Designing a nanobody against a DUF3718 domain-containing protein

The binder covers a patch of strands and neighbouring loops on a DUF3718 domain-containing protein from Gammaproteobacteria. This surface mixes acidic side chains, small hydroxyl-bearing ones and hydrophobic ones.

Target sequence: MSWAIKVSVTSICFLTACCIYPVASAEQSTEFCDVLQAFVGSVKPDETRQLVFRTSWGANFKDTPGAVLLAKRCEHGDYPAAKNVCSYLMEHASAEFAAVAVKKAILCLSPASNLDDQLTINSASFSIHYGSQERGAIVDISLSEDSAVGGMALKLVADGY

Starting nanobody: QVQLQESGGGLVQAGGSLRLSCTASGRTFFIVTVGWFRQAPGKEREFVATVRWPSGRTDYADSVKGRFTISRDNAKNTVYLQMNSLKPEDTAVYYCAATFRLELGSVGDADYWGQGTQVTVSS

Co-folded model of the target and the binder:
């Protein structure tokens, strides 16, 4: 009944060379998923770690010069594994990155999920149980407006158990 | 659908103790964080304490640290708030709250509420 996973994204194009669609997703999964899964996996039982990736249109951050299209910041609390996720987000963010990052995080942490290319995420607030019932983490993911700077905030919180 | 039922409120003298209980029923599998809020007359509802179901990690408002202890019994789907060294300022309706997210520090974070139980601390 609950055998939900059929085959990975490669099964969508299993028989042919048209796997670029799922392969591109898997290749992006490799880089982002590596740093994200390392972050989540590093959180020990009874420990909570987080990062907050913030964007703002224009020069709404105090130190951002005027006339910028998108300004970015990522808060990691000097936790090394969160810093690595932040480094990825800071390097690869675009104007539309927030929805892409949420979709990627879902696919990395809940690979049985199926997300349509046409899905657009303007806000989100959900939890993923990552790992097993005996050892894992609750991963809270939220995407919301950042009223302080008129932009968006992507927050990832991992709570180990 | 989750229902939260509080019990254990009442009248107590300053310096006394009470234990509140909150029992969850319904579709409780997805609950991540359970906690207590309180609302004094004419005041906004405020955070008191939380416990996370999987880890047991707790958090407290500064005003109750050292006096209140939150605990859980996952087998009974029940959370307790042991309130010691009660002060008249603790007089309020106490509400159980639950969410399927980690954060439960403000009213907007809660997905479910109980009906509340009155705690009155006389001087």
């Amino acid at each position: 009944m609950s055998w939900a996973i059929k085959v990975s994204v490669t099964s969508i194009c299993f028989l042919t060379a048209c796997c670029i669609y799922p392969v591109a997703s898997a290749e992006q999964s490799t880089e982002f998923c590596d740093v994200l899964q390392a972050f989540v996996g590093s959180v020990k039982p009874d420990e909570t770690r987080q990062l907050v990736f913030r964007t703002s249109w224009g020069a709404n951050f105090k130190d951002t010069p005027g006339a910028v299209l998108l300004a970015k910041r990522c808060e990691h609390g000097d936790y090394p594994a969160a810093k690595n996720v932040c480094s990825y987000l800071m390097e690869h963010a675009s104007a539309e990155f927030a929805a892409v990052a949420v979709k990627k995080a879902i696919l990395c942490l809940s690979p049985a999920s199926n997300l349509d290319d046409q899905l657009t995420i303007n806000s989100a607030s959900f939890s993923i149980h990552y790992g097993s019932q005996e050892r894992g983490a609750i991963v809270d993911i939220s995407l919301s407006e950042d009223s302080a700077v008129g932009g968006m905030a992507l927050k990832l919180v991992a709570d180990g158990y | 659908q989750v229902q939260l039922q509080e019990s254990g409120g009442g009248l107590v003298q300053a310096g006394g103790s009470l234990r509140l209980s909150c029992t969850a029923s319904g579709r409780t599998f997805f609950i991540v964080t359970v906690g207590w809020f309180r609302q004094a007359p004419g005041k906004e509802r405020e955070f008191v304490a939380t416990v996370r179901w999987p880890s047991g990690r707790t958090d407290y408002a500064d005003s109750v640290k050292g006096r209140f202890t939150i605990s859980r019994d996952n087998a009974k789907n029940t959370v307790y708030l042991q309130m010691n060294s009660l002060k008249p300022e603790d007089t309020a309706v106490y509400y159980c709250a639950a969410t399927f997210r980690l954060e439960l520090g403000s009213v907007g974070d809660a997905d479910y509420w109980g009906q509340g139980t009155q705690v009155t601390v006389s001087s």

Numbering runs sequentially along each chain and follows no antibody scheme. Every structure and binding outcome here is computed, and none comes from measurement.

At the start, the binder's Val32 in CDR1 rests on target Ile138. CDR2 gathers around target Asp159, while CDR3 lies against target Ser125, Ser127 and Asp140 and nearby hydrophobic residues. Each step makes replacements in the parent, the best binder design so far, and is compared with it.

1. Problem: I only have budget for variants that improve binding. Does L102F with E103D qualify? Solution: It doesn't; predicted binding goes down, and the parent stays. The binder's Leu102 nestles among target Ile138, Asp140, Val157 and Asp159, its backbone hydrogen-bonded to Asp140, which binder Glu103 only grazes. The variant cannot be placed reliably on the target. A rigid ring may fit the leucine's site poorly, though neither replacement is tested alone.

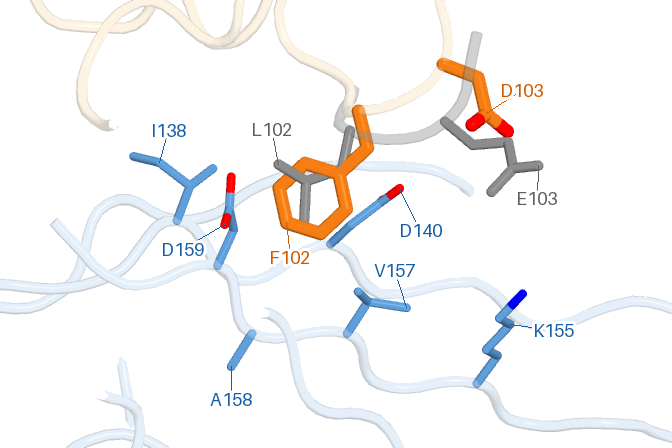
L102F and E103D near target Ile138, Asp140, Val157 and Asp159, with old side chains gray, new ones orange and target residues blue. In every panel, a dashed line is a polar contact in that particular model; only those that persist from model to model count as bonds in the text.

2. Problem: If the R52G, F100Y variant were made, would it lose grip on the target? Solution: Yes, its grip is predicted to loosen, so it is dropped. The binder's Arg52 hydrogen-bonds to target Thr48 and forms a salt bridge with target Asp159, while binder Phe100 bonds to target Ser127 through its backbone. No dependable binding position emerges. Glycine cannot supply the arginine's charge or reach, which is one plausible cause.

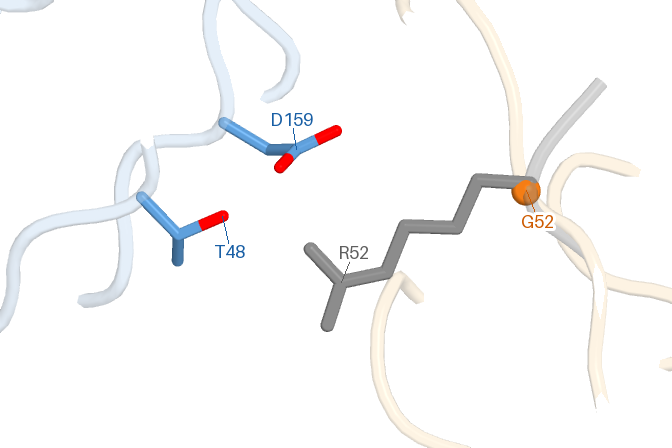
R52G laid onto the parent's pose, beside target Thr48 and Asp159.

3. Problem: What's the effect of R52Y, P54L and R101L on binding? Solution: Negative, as predicted; the parent stands. The binder's Pro54 sits against target Ile138 and Tyr161, and binder Arg101 hydrogen-bonds to target Ser125 while leaning on Asp140. The variant's placement is uncertain, but removing both Arg52 and Arg101 from the binder probably spoils its match to an acidic surface.

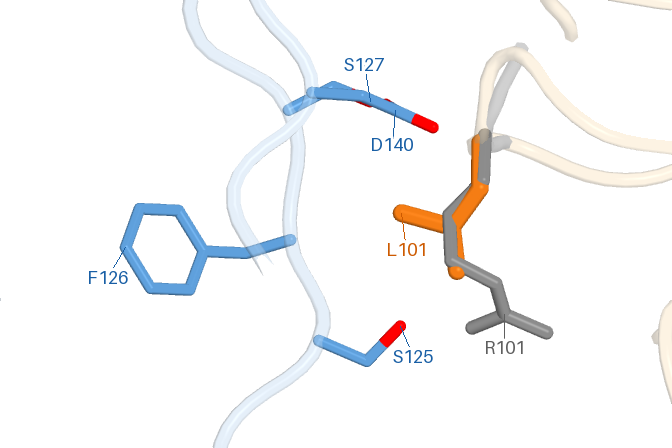
R101L laid onto the parent's pose, near target Ser125, Phe126 and Asp140.

4. Problem: Following R101A and E103A, how does the binder compare with the parent? Solution: It is predicted to bind worse and is set aside. Alanine lacks the length and polar tip with which binder Arg101 meets target Ser125 and Asp140. Since binder Glu103 hardly touches the target, the arginine seems the likelier loss, but there is no trustworthy complex to check.

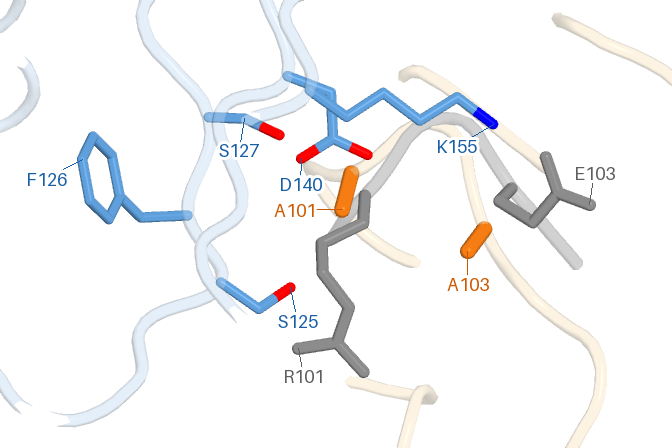
R101A and E103A near target Ser125, Asp140 and Lys155.

5. Problem: Is the interaction likely to be reinforced by R57Y and L102M? Solution: No, it is predicted to be undermined, and the parent is kept. The binder's Arg57 hydrogen-bonds to the backbone of target Asp46. Tyrosine takes away a positive charge beside that acidic loop, and methionine trades the branched shape against target Ile138 and Val157 for a flexible chain. Either could matter, as the new contacts are unresolved.

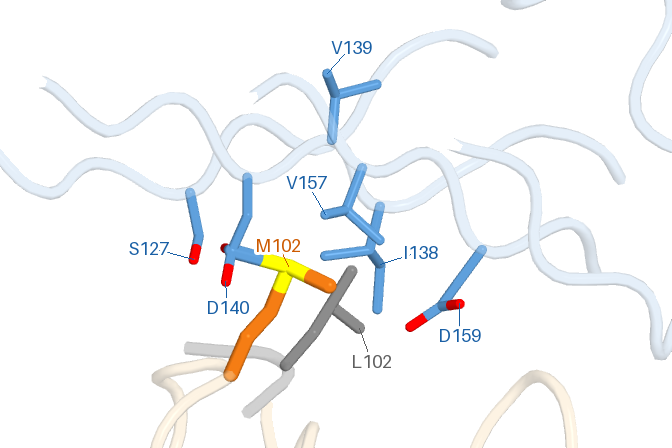
L102M among target Ile138, Asp140, Val157 and Asp159.

6. Problem: Does S55Q with F100Y earn a place in a budget reserved for improved binders? Solution: It doesn't; computed binding falls. The binder's Ser55 hydrogen-bonds to target Asp159, and glutamine may be too long to do the same. The variant settles into no clear position, and the added tyrosine hydroxyl, also present in step 2, could share the blame.

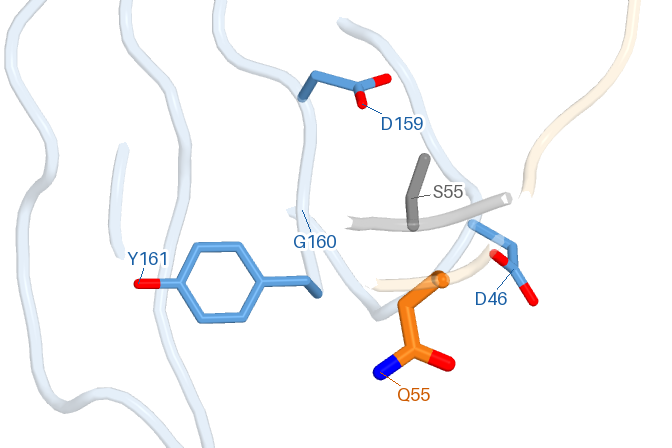
S55Q near target Asp46, Asp159 and Tyr161.

7. Problem: Would a variant carrying F29S and P54Q lose grip on the target? Solution: No, its predicted grip tightens greatly, and it becomes the parent. Where binder Pro54 offers only packing, Gln54 stays against target Tyr161 and adds a hydrogen bond to the backbone of target Gln133. Its amide can donate a bond that proline cannot, which may explain the gain. Binder position 29 has no lasting target contact before or after, but could contribute indirectly.

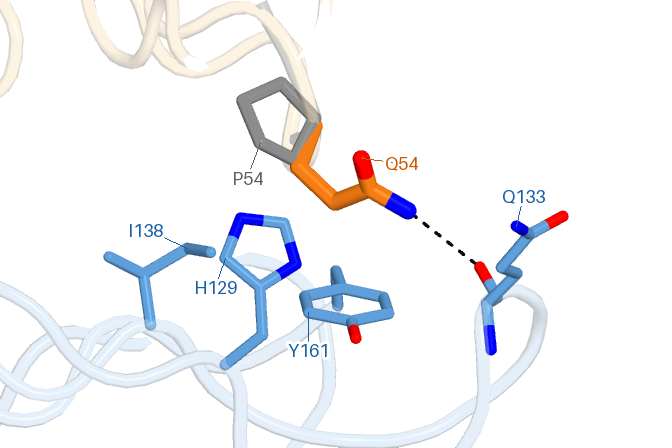
P54Q with target His129, Gln133, Ile138 and Tyr161.

8. Problem: What do R57G and L102F do to binding? Solution: Negative, and strongly so in the prediction; the parent stays. In this parent, binder Arg57 bonds to the backbone of target Glu47 and pairs with target Asp159. Glycine removes that side chain, while phenylalanine again puts a ring in the site by target Ile138 and Val157. With no reliable placement, both remain suspects.

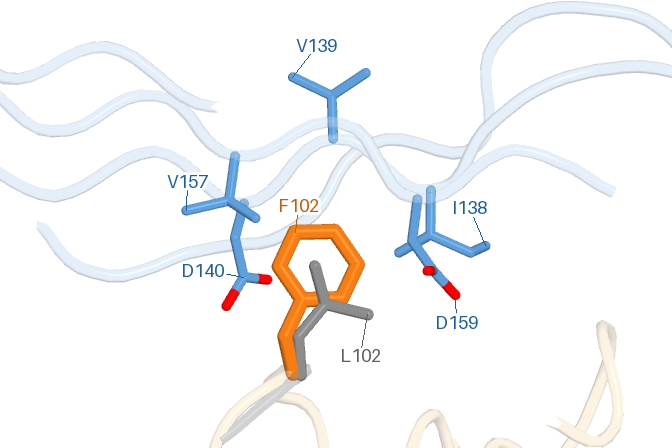
L102F laid onto the parent's pose, among target Ile138, Asp140 and Val157.

9. Problem: After R52K, R57S and L102N, how does binding compare with the parent's? Solution: It is predicted to be far worse, so none is kept. Binder Arg52 and Arg57 both form salt bridges with target Asp159. Lysine keeps the charge but lacks arginine's broad bonding group, serine is short and neutral, and asparagine brings polarity to the leucine's partly hydrophobic site. Any of these might explain why no convincing complex forms in the model.

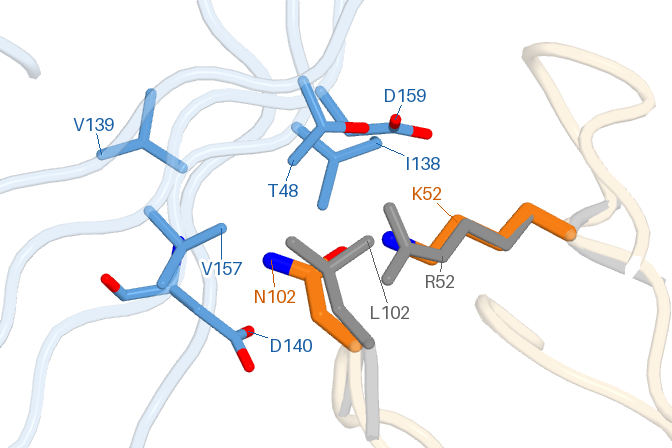
L102N and R52K laid onto the parent's pose, near target Thr48, Ile138, Val157 and Asp159.

10. Problem: Are S55L and L102R likely to reinforce the interaction? Solution: No, they are expected to undermine it badly, and are discarded. Leucine cannot reproduce the hydrogen bond from binder Ser55 to target Asp159. Arginine at binder position 102 would have aspartates nearby, but also the nonpolar target Ile138 and Val157, which may suit it poorly. The variant's actual contacts cannot be assigned.

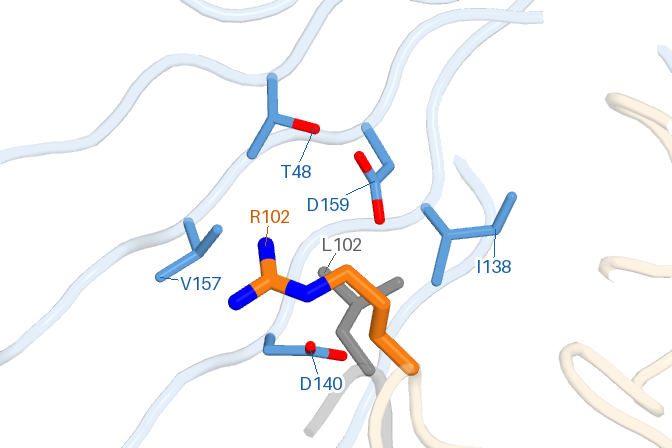
L102R near target Ile138, Asp140, Val157 and Asp159.

11. Problem: I can only afford variants that improve binding. Does the combination of F30S, R57K and G108S qualify? Solution: It qualifies; predicted binding goes up, giving a new parent. Binder Lys57 keeps the arginine's salt bridge to target Asp159 and its bond to the Glu47 backbone. It adds hydrogen bonds to target Thr48 and the backbones of Pro45 and Gly160, and lies along Asp46, Glu47 and Asp159. Its compact charged tip may suit this oxygen-rich niche, though the new serines, with no steady hold on the target, could also help.

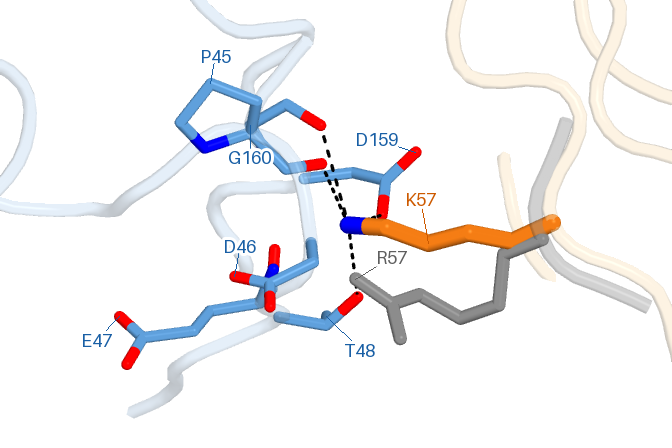
R57K among target Pro45, Glu47, Thr48, Asp159 and Gly160.

12. Problem: If the Q54K, K57R, F100L variant were made, would its grip loosen? Solution: No, its modelled grip stays about the same, and the parent is retained. Binder Lys54 preserves the bond to the target Gln133 backbone and also reaches that residue's side chain. Binder Arg57 still engages target Glu47, Thr48 and Asp159, bonding to the Asp46 backbone in place of Pro45 and Gly160. Binder Leu100 keeps the backbone bond to target Ser127. The new residues seem to do similar jobs, although gains and losses could cancel.

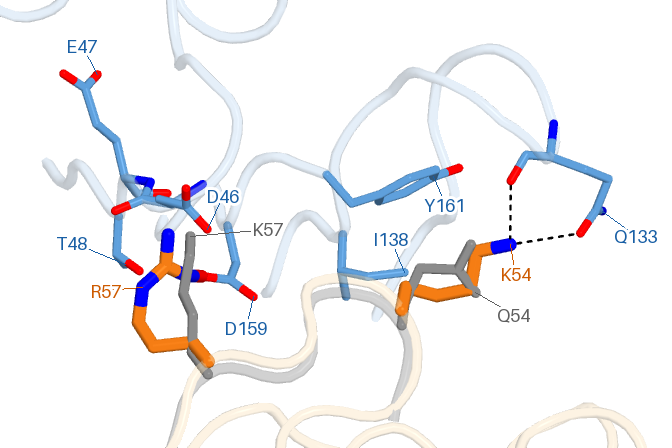
K57R and Q54K with target Asp46, Thr48, Gln133, Asp159 and Tyr161.

13. Problem: What's the effect of S55G and F100Q? Solution: Negative, by a large predicted margin, so the parent holds. Binder Gly55 loses the serine's bond to target Asp159 and merely brushes Asp46 and Tyr161. Its neighbours slip too: Arg52 loses its bond to target Thr48 and its packing against Asp159, and Gln54 lets go of target Gln133. Binder Gln100 keeps its backbone bond. This suggests that Ser55 helps organise CDR2, without clearing F100Q.

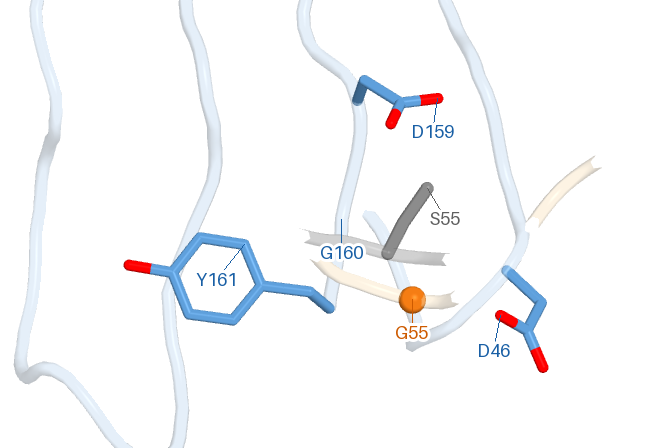
S55G beside target Asp46, Asp159 and Tyr161.

14. Problem: Following Q54P and F100L, how does the binder compare with the parent? Solution: It is computed to bind worse and is not kept. Binder Pro54 still touches target Ile138 and Tyr161 but cannot bond to Gln133, and binder Lys57 loses its bonds to target Pro45 and Gly160. Binder Leu100 retains its backbone bond and appears tolerated in step 12, so proline is the likelier cause.

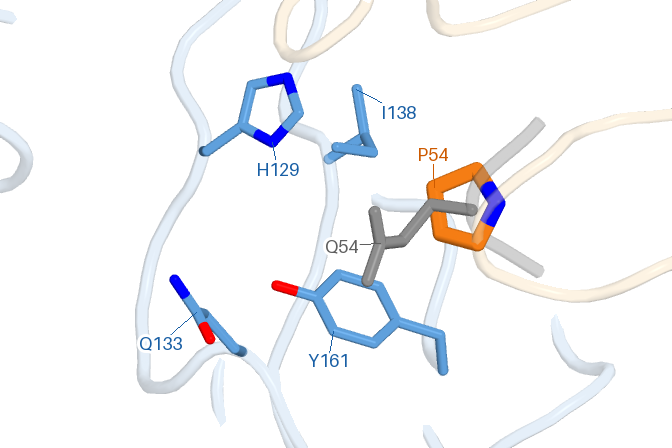
Q54P with target Gln133, Ile138 and Tyr161.

15. Problem: Is the interaction likely to be reinforced by Q54A, K57R and D109E? Solution: No, the prediction has it weakened, and the parent remains. Binder Ala54 keeps the packing against target Ile138 and Tyr161 but loses the Gln133 bond. Binder Arg57 retains only the salt bridge to target Asp159, and binder position 109 makes no steady contact either way. Thinner hydrogen bonding across CDR2 probably accounts for the decline.

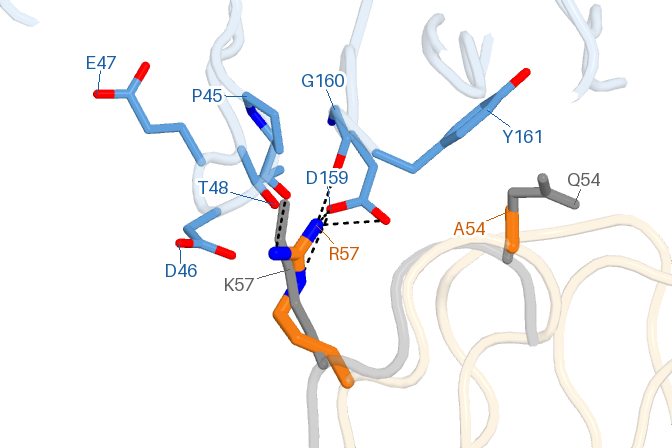
K57R and Q54A near target Pro45, Glu47, Asp159 and Tyr161.

16. Problem: With budget only for improved binding, does the F100A, R101S, E103R variant qualify? Solution: It doesn't; predicted binding drops sharply. In the parent, binder Arg101 bonds to target Ser125, rests on Phe126 and forms a salt bridge with Asp140. Serine is too short to span these residues and has no charge. That is a plausible loss, but the variant has no well-defined position, and the other replacements also reshape CDR3.

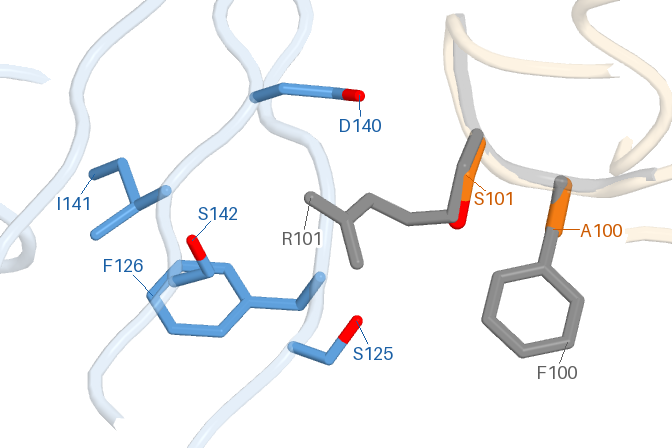
R101S and F100A laid onto the parent's pose, near target Ser125, Phe126 and Asp140.

17. Problem: Would the binder lose grip with W53L and D111Y? Solution: No, its grip is predicted to tighten, and both replacements are kept. Neither position touches the target consistently, before or after, and binder Lys57 even stops packing against target Glu47. The contacts do not explain this gain.

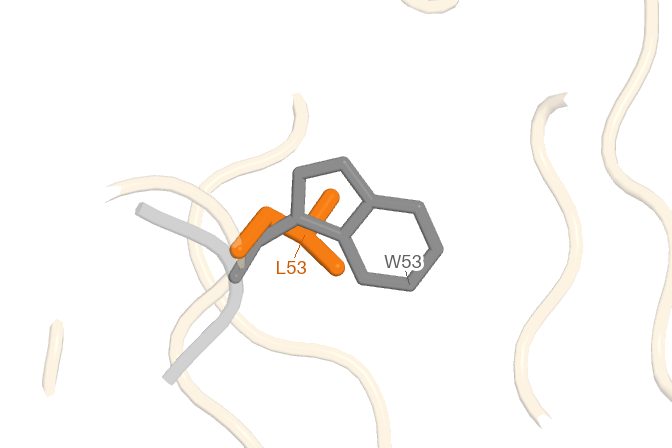
W53L, with no target residue close enough to be drawn.

The best design overall comes from step 17 and carries F29S, F30S, W53L, P54Q, R57K, G108S and D111Y. It is predicted to bind far better than the starting nanobody, with moderate confidence in the modelled interface.

Final sequence: QVQLQESGGGLVQAGGSLRLSCTASGRTSSIVTVGWFRQAPGKEREFVATVRLQSGKTDYADSVKGRFTISRDNAKNTVYLQMNSLKPEDTAVYYCAATFRLELGSVSDAYYWGQGTQVTVSS

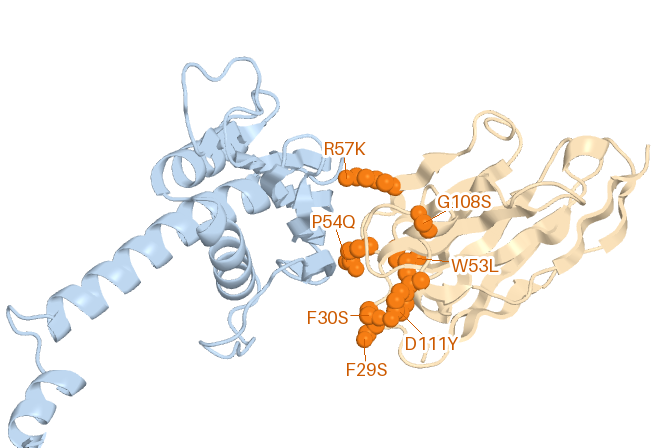
The whole final complex, with the target pale blue, the binder pale orange and side chains that differ from the start as orange spheres.

The predictions favor a CDR2 that surrounds target Asp159 with positive charge and hydrogen-bond donors: Arg52, a small Ser55, and Lys57, for which arginine can stand in within some combinations. At binder position 54 they favor a long donor, glutamine or perhaps lysine, that reaches the target Gln133 backbone while lying against Ile138 and Tyr161.

In CDR3 they favor Arg101, spanning target Ser125, Phe126 and Asp140, and Leu102, seated against target Ile138 and Val157. Binder position 100 bonds through its backbone and appears to accept leucine, though its phenylalanine also meets target Phe126 in the final design. Binder Val32 keeps its contact throughout but is never varied. Replacements away from the interface accompany every gain, for reasons the contacts leave open.

Because replacements always come in groups, the warnings are inferences. The predictions disfavor stripping the binder's positive charge at 52, 57 or 101, exchanging its Ser55 or Leu102, and placing a side chain at 54 that cannot donate a hydrogen bond.